# Substitutions in a minibinder against a bacterial DUF1284 domain-containing protein

The binder covers a mostly helical patch on a bacterial DUF1284 domain-containing protein, where aliphatic side chains lie among lysines and threonines. The binder itself has 65 residues in two helices. All structures and binding effects described here are computed, and none has been measured.

Target sequence: MSYINLRPHHFLCIPGYKGYGYSKKFEVNMEKVIKSLTQGVNVKITLGNDDICEHCLSPNSSLCSQAYTEKLDSTVMGILGLKEGEVVDFQEKIDVLKKIMTPLAHQKICKQCVWMKKGLCADTFKK

Starting binder: SPTPSELIQMIITLLRMVYRNNIMIEELENGPDPDSPESKEMIAMLERMIERLDRMIIELWDRLN

Computed backbone of the complex, before any changes:
């Protein structure tokens, strides 16, 4: 019984991942996570550090505030009806999210994210 | 004034309304007369509603942050 542990706001990020990250180690880990999700490995909803955070820069980095990301987590949990510890199918939740999230709302909600500022996420939720 | 938690709940409610509008648009596009003037007019109205909902979401998000 294995899961990918994901915090809720990473549902906004993974569909738009283009192979760029904080480090090569982060990129290798992200590709491993995406491969597992593509193969149908379920997601266990996690608050706090998840399988993506394990290989990223410190959560305290000036690039991303914890208060901001916790607000994103709360919002995504609410719109997808997620509960901490719940096991869900990733693609099922992404299909729902694509009908909820418009490009404008995504851009605004994620505007403090360094990847959104660099324009790397602009086409994630395009029709 | 609303608390941060209340603002987040308002944002979630508006996002769920966007979802419902997109479902209705899909049903019209996949329905029996997608190109009829009535279907096109209803789709346009739903898209305008989504635009209004987006502006409200953005305003609430700005108040949250």
């Amino acid at each position: 019984m294995s899961y990918i542990n994901l915090r809720p706001h990473h549902f906004l990020c993974i569909p738009g991942y283009k192979g760029y990250g904080y480090s090569k180690k982060f990129e290798v880990n992200m590709e491993k996570v995406i491969k597992s999700l593509t193969q149908g490995v379920n997601v266990k909803i996690t608050l706090g550090n998840d399988d993506i955070c394990e290989h990223c820069l410190s959560p305290n980095s000036s690039l991303c505030s914890q208060a901001y990301t916790e607000k994103l987590d709360s919002t995504v949990m609410g719109i997808l009806g997620l509960k901490e510890g719940e096991v869900v199918d990733f693609q099922e939740k992404i299909d729902v999210l694509k009908k909820i999230m418009t490009p404008l709302a995504h851009q605004k909600i994620c505007k403090q994210c360094v990847w959104m500022k660099k324009g790397l996420c602009a086409d994630t939720f395009k029709k | 004034s609303p608390t941060p938690s209340e603002l987040i709940q308002m944002i979630i409610t508006l996002l769920r309304m966007v979802y419902r509008n997109n479902i209705m648009i899909e049903e019209l596009e996949n329905g029996p007369d997608p190109d009829s003037p009535e279907s096109k007019e209803m789709i346009a109205m739903l898209e305008r509603m989504i635009e209004r909902l987006d502006r409200m979401i953005i305003e609430l998000w700005d108040r949250l942050n």

Each mutant is made from the current lead, initially the starting binder, and compared with it. Substitutions always refer to the binder.

## 1. Y19H and W61F

The first mutant exchanges two aromatics, Tyr19 in helix 1 and Trp61 in helix 2. Neither has assignable contacts, because the starting binder cannot be placed reliably on the target. Predicted binding is weaker, and the pair is discarded. The mutant's placement is also uncertain, leaving no structural explanation.

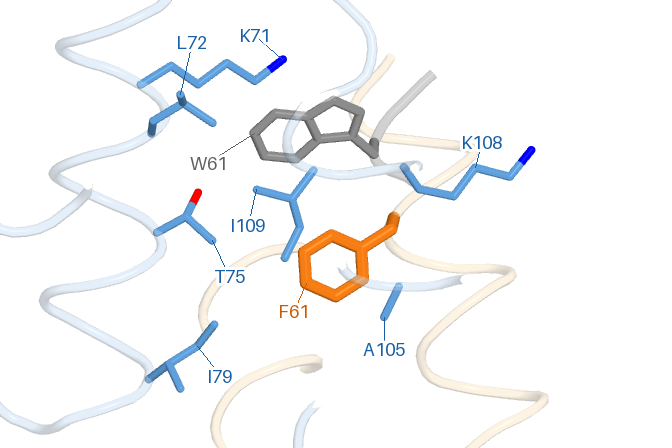
W61F near target Lys71, Leu72, Lys108 and Ile109, with the old side chain gray, the new one orange and target residues blue. Only one of the repeated predictions is pictured each time, with dashes for its possible hydrogen bonds; the discussion ignores those that don't recur across predictions.

## 2. R16A

R16A removes a long, positively charged side chain from helix 1, with no known partner at this stage. The substitution is computed to be unfavorable and is dropped. Without a dependable model of either complex, the cause remains open.

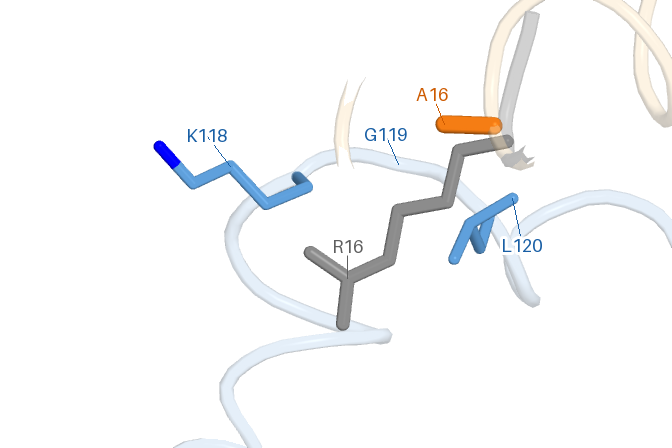
R16A with target Lys118, Gly119 and Leu120, the old binder superimposed on the new pose.

## 3. D54L

Asp54 in helix 2, whose contacts are likewise undefined, becomes a hydrophobic leucine. Computed binding goes down, so the starting binder remains the current lead. The complex is still unresolved, and removing this charge is evidently not enough when leucine takes its place.

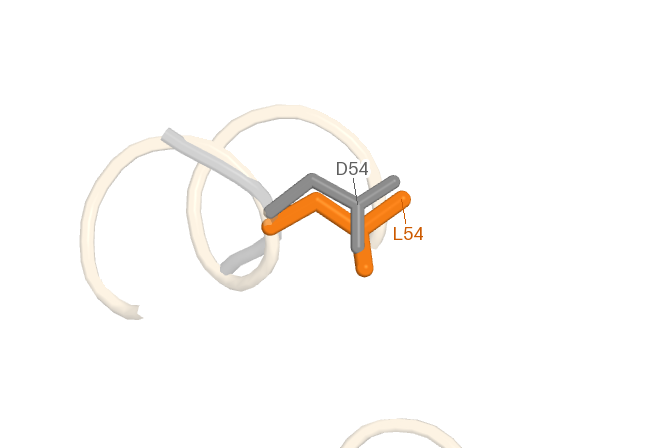
D54L with the old binder superimposed on the new pose and no target residue close enough to draw.

## 4. D54S and I58V

Two side chains one turn apart in helix 2 are shortened, neither with established contacts. Predicted affinity increases, and this mutant becomes the current lead.

The binder now adopts a well-defined position. Its Ser54 hydrogen bonds to target Thr102 and rests against that residue and Leu104, while its Val58 meets target Leu104 and Lys108. Smaller residues may let the helix approach more closely, although the gain cannot be divided between the two substitutions.

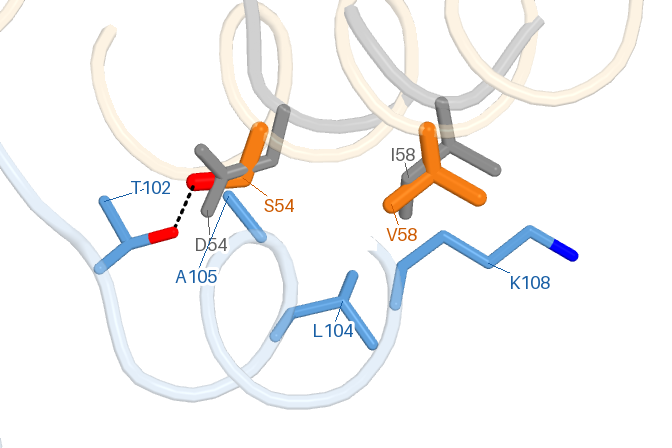
D54S and I58V with target Thr102, Leu104, Ala105 and Lys108.

## 5. S54E and V58T

Glutamate replaces the serine bonded to target Thr102, and threonine replaces the valine lying against target Leu104 and Lys108. Predicted binding is much weaker, and both are rejected. The binder loses its defined placement. A charge and a hydroxyl may be costly to bury beside the target's leucine, but either could be responsible.

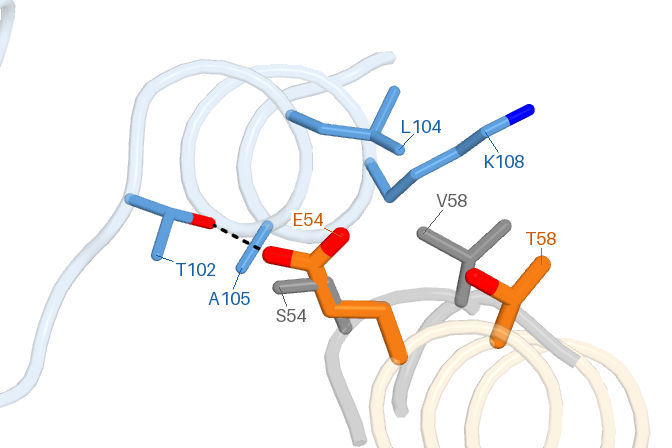
S54E and V58T with target Thr102, Leu104, Ala105 and Lys108.

## 6. E26D

Glu26 in helix 1 forms a salt bridge with target Lys99, and E26D shortens it by one methylene. Predicted affinity is essentially unchanged, so glutamate stays. Aspartate makes the same salt bridge, probably because the flexible lysine can reach either carboxylate.

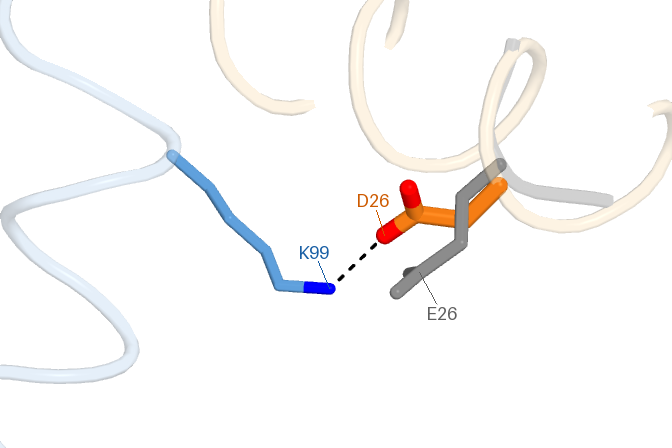
E26D with target Lys99.

## 7. S54P

Proline is substituted for Ser54, which touches target Thr102 and Leu104 and hydrogen bonds to the former. Computed binding goes down sharply, and serine is retained. No reliable complex emerges. Proline lacks both a hydroxyl and a backbone NH, so it plausibly sacrifices the hydrogen bond while distorting helix 2.

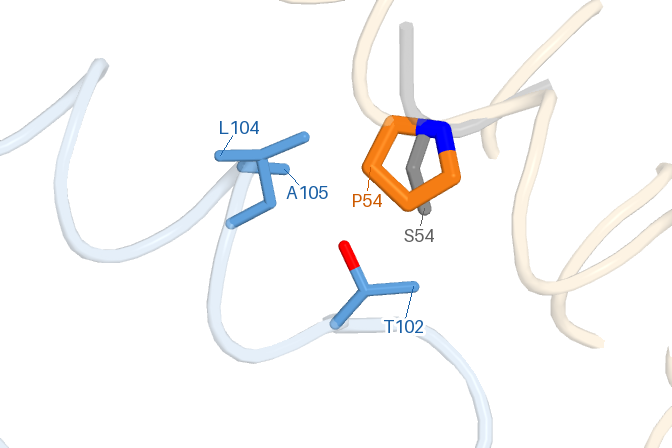
S54P superimposed on the earlier design's pose, with target Thr102, Leu104 and Ala105.

## 8. I12V and S54D

I12V trims a helix 1 residue that lies against target Thr75, Gly78 and Ile79. S54D restores the original aspartate opposite target Thr102 and Leu104. Together they are computed to be strongly unfavorable and are not kept. The placement becomes uncertain again, as in the starting binder. This is consistent with a poorly tolerated acid at position 54, though the valine may contribute.

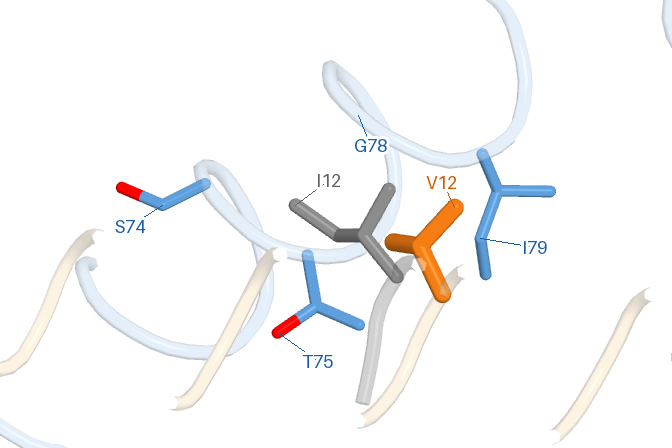
I12V with target Ser74, Thr75, Gly78 and Ile79.

## 9. W61Y

Binder Trp61 in helix 2 spans target Lys71, Leu72, Lys108 and Ile109, and here becomes tyrosine. Predicted affinity decreases markedly, so tryptophan stays. The mutant cannot be positioned with confidence. A single ring probably covers this broad nonpolar surface, which includes the lysines' carbon chains, less fully than the indole does.

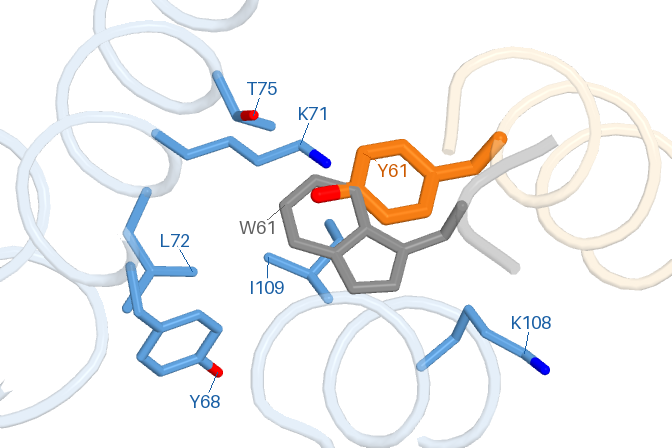
W61Y with target Tyr68, Lys71, Leu72, Thr75, Lys108 and Ile109.

## 10. V18Q

V18Q puts a longer, polar side chain into helix 1, where valine contacts target Ile100 and Thr102. Predicted binding is far weaker, and the mutant is set aside. Its contacts are undefined, but an amide may be hard to accommodate against the target's isoleucine without hydrogen bonding partners.

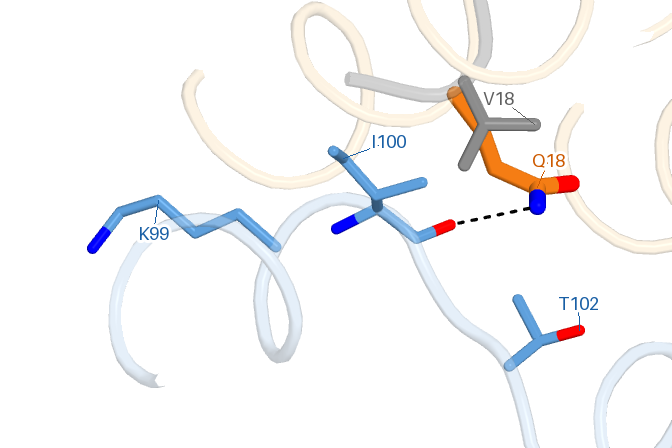
V18Q with target Lys99, Ile100 and Thr102.

## 11. L64A

Leu64, at the end of helix 2, leans on target Lys71 and hydrogen bonds to it through the binder's backbone. Replacing it with alanine is computed to be favorable, and the mutant becomes the current lead.

Ala64 only grazes that lysine. Binder Ile12 also loses contact with target Thr75, and binder Ser54 with target Leu104. These losses do not explain the improvement, but they suggest that the leucine's bulk is dispensable.

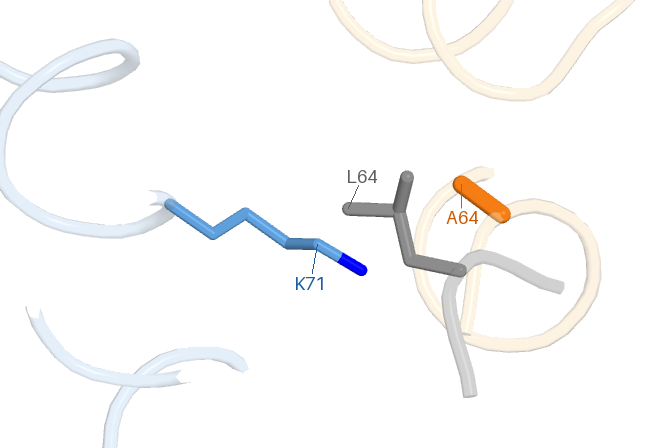
L64A with target Lys71.

## 12. I12L and Y19R

Both substitutions lie in helix 1, where Ile12 touches target Gly78 and Ile79, and Tyr19 covers target Val96, Lys99 and Ile100. Computed binding goes down steeply, and neither is carried forward. The model no longer settles on a placement. Arginine would bring positive charge to a largely nonpolar patch beside a lysine, but the altered branching at position 12 could also matter.

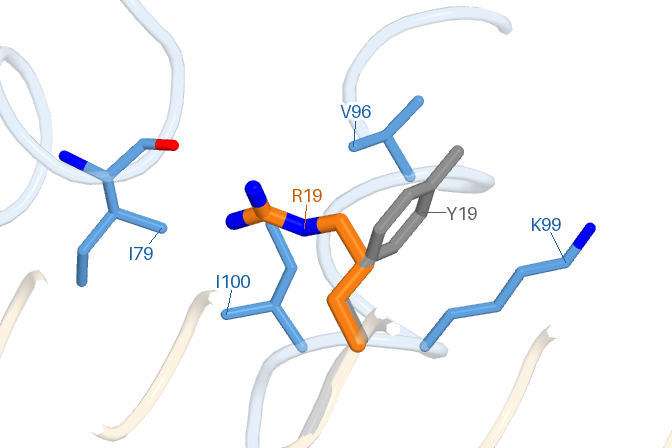
Y19R superimposed on the earlier design's pose, with target Ile79, Val96, Lys99 and Ile100.

## 13. L15F

Leu15 in helix 1 sits against target Ile79 and Ile100, and L15F enlarges it to an aromatic ring. Predicted affinity increases substantially, making this mutant the current lead.

Phe15 keeps both isoleucine contacts and extends to target Met101 and Ala105, while binder Val18 shifts from target Thr102 toward Ile100. The ring appears to fill a hydrophobic recess that leucine only partly occupies.

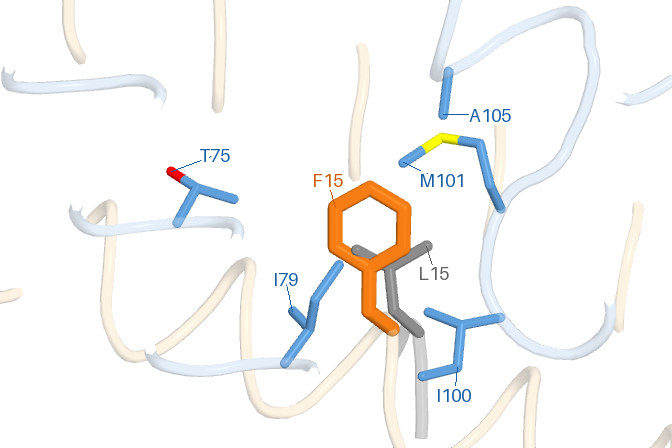
L15F with target Thr75, Ile79, Ile100, Met101 and Ala105.

## 14. F15I and D62Y

F15I changes the residue contacting target Ile79, Ile100, Met101 and Ala105. D62Y replaces a helix 2 aspartate that lies against target Lys108 and forms a salt bridge with it. The combination is computed to be highly unfavorable and is discarded. The complex is poorly defined, and the likely costs, an underfilled recess and a lost charge pair, cannot be separated.

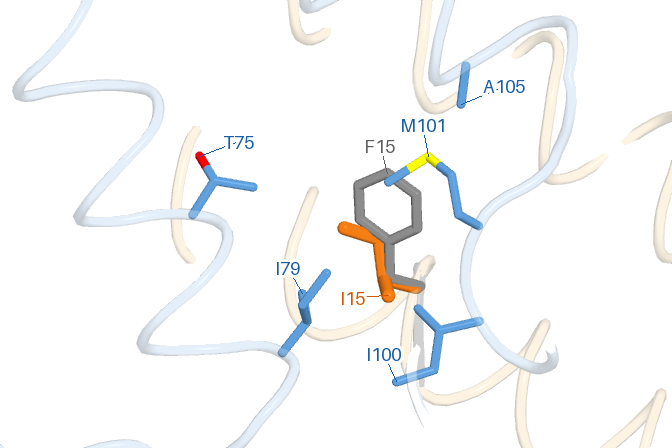
F15I superimposed on the earlier design's pose, with target Thr75, Ile79, Ile100, Met101 and Ala105.

## 15. S54L

Leucine replaces Ser54, which in the current lead hydrogen bonds to target Thr102 and also touches Leu104. Predicted binding is much weaker, so serine remains.

Leu54 touches the threonine without hydrogen bonding. Binder Ile12, Val58 and Asp62 lose their packing against target Ile79, Leu104 and Lys108, respectively. New contacts, from binder Ile23 to target Lys99 and from binder Trp61 to the backbone of target Lys108, do not compensate. The extra bulk seems to shift the whole binder.

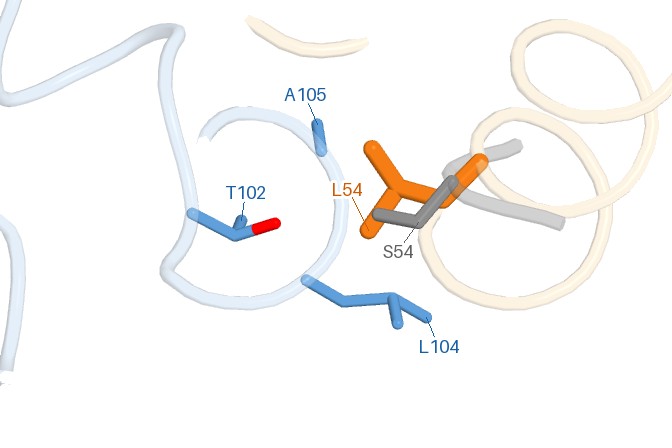
S54L with target Thr102, Leu104 and Ala105.

## 16. V58A

V58A shrinks the helix 2 residue lying against target Leu104 and Lys108. Computed binding holds roughly steady, and valine is kept. Alanine still meets the lysine but no longer reaches the leucine, suggesting that this particular contact contributes little.

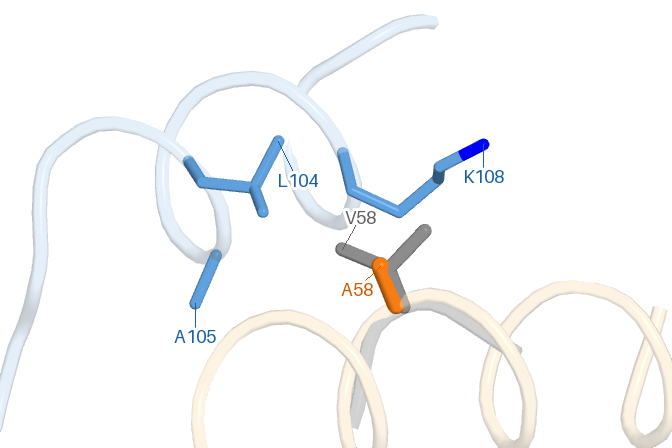
V58A with target Leu104, Ala105 and Lys108.

## 17. E26D

E26D is now applied to a lead in which Glu26 both lies along target Lys99 and forms a salt bridge with it. Predicted affinity again stays about the same, and the current lead stands. Aspartate gives up the packing but preserves the salt bridge, so side chain length seems unimportant here.

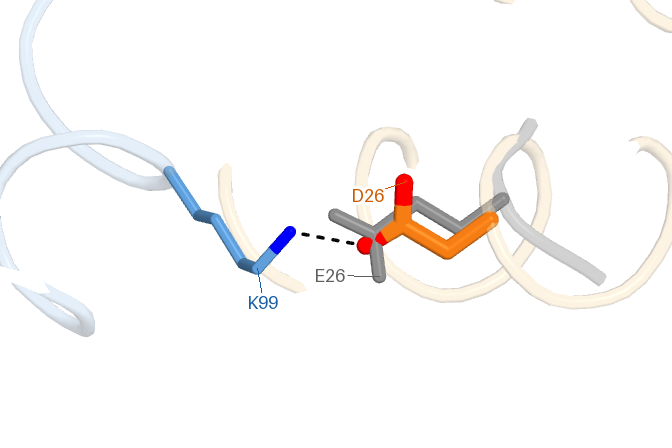
E26D with target Lys99.

## 18. I12V and S54M

Valine replaces Ile12, next to target Gly78 and Ile79, and methionine replaces Ser54, next to target Thr102 and Leu104. Predicted affinity decreases greatly, and the pair is rejected.

Val12 contacts target Thr75 and Gly78 but misses Ile79, and binder Ile8 gains a contact with target Ser74. Met54 touches target Thr102 without a hydrogen bond, while binder Val58 and Asp62 lose the same packing as with S54L. That resemblance implicates bulk at position 54, although I12V is never tested alone.

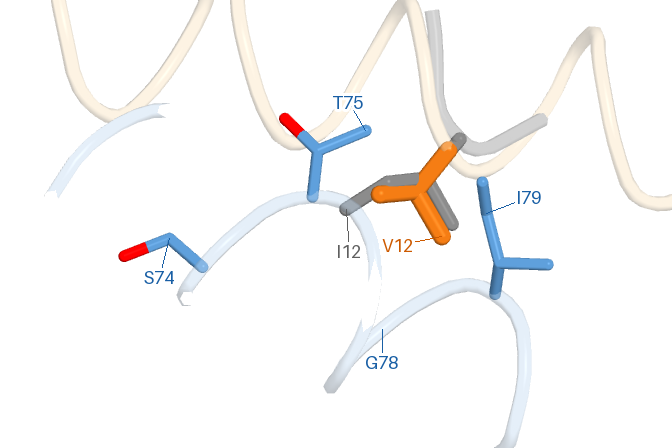
I12V with target Ser74, Thr75, Gly78 and Ile79.

## 19. I50V

I50V removes a methyl group from a helix 2 residue that only brushes target Thr102. The substitution is computed to be neutral and is not adopted. Valine makes the same marginal contact, as expected at the edge of an interface.

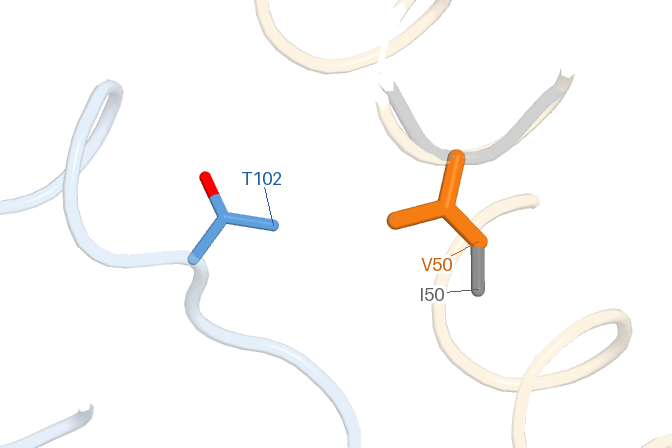
I50V with target Thr102.

## The final design and what the target favors

The best design is mutant 13, which carries L15F, D54S, I58V and L64A. Its predicted binding is far stronger than that of the starting binder, and its interface is modelled with confidence.

Final binder: SPTPSELIQMIITLFRMVYRNNIMIEELENGPDPDSPESKEMIAMLERMIERLSRMIVELWDRAN

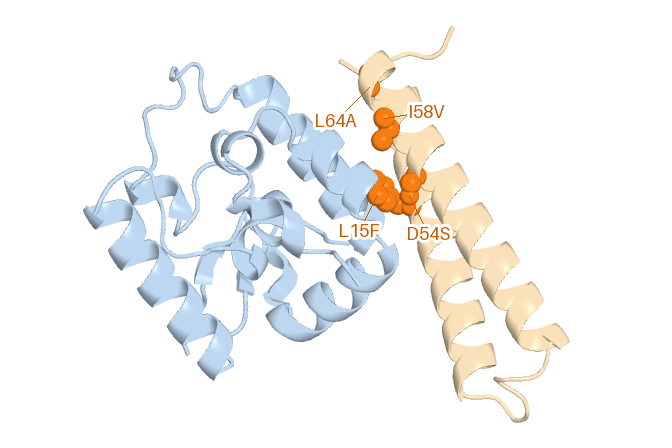
The final complex, with the target pale blue, the binder pale orange and side chains that differ from the start as orange spheres.

The predictions favor large aromatics at two binder positions: phenylalanine at 15, against target Ile79, Ile100, Met101 and Ala105, and tryptophan at 61, across target Lys71, Leu72, Lys108 and Ile109. Position 54 does best with serine, which is small and can hydrogen bond to target Thr102. Position 18 favors valine over glutamine. Binder Ile12 and Tyr19 extend the nonpolar surface, though their individual contributions are not isolated.

Around this core, binder Glu26 and Asp62 pair with target Lys99 and Lys108, and either acid serves at 26. Binder Arg16 and Asn22 hydrogen bond to the target's backbone at Gly78 and Lys99. Small side chains suffice at binder positions 58 and 64, and position 50 accepts isoleucine or valine.

The predictions argue against bulk, proline and probably negative charge at position 54, against smaller side chains at 15 and 61, and against a long polar residue at 18.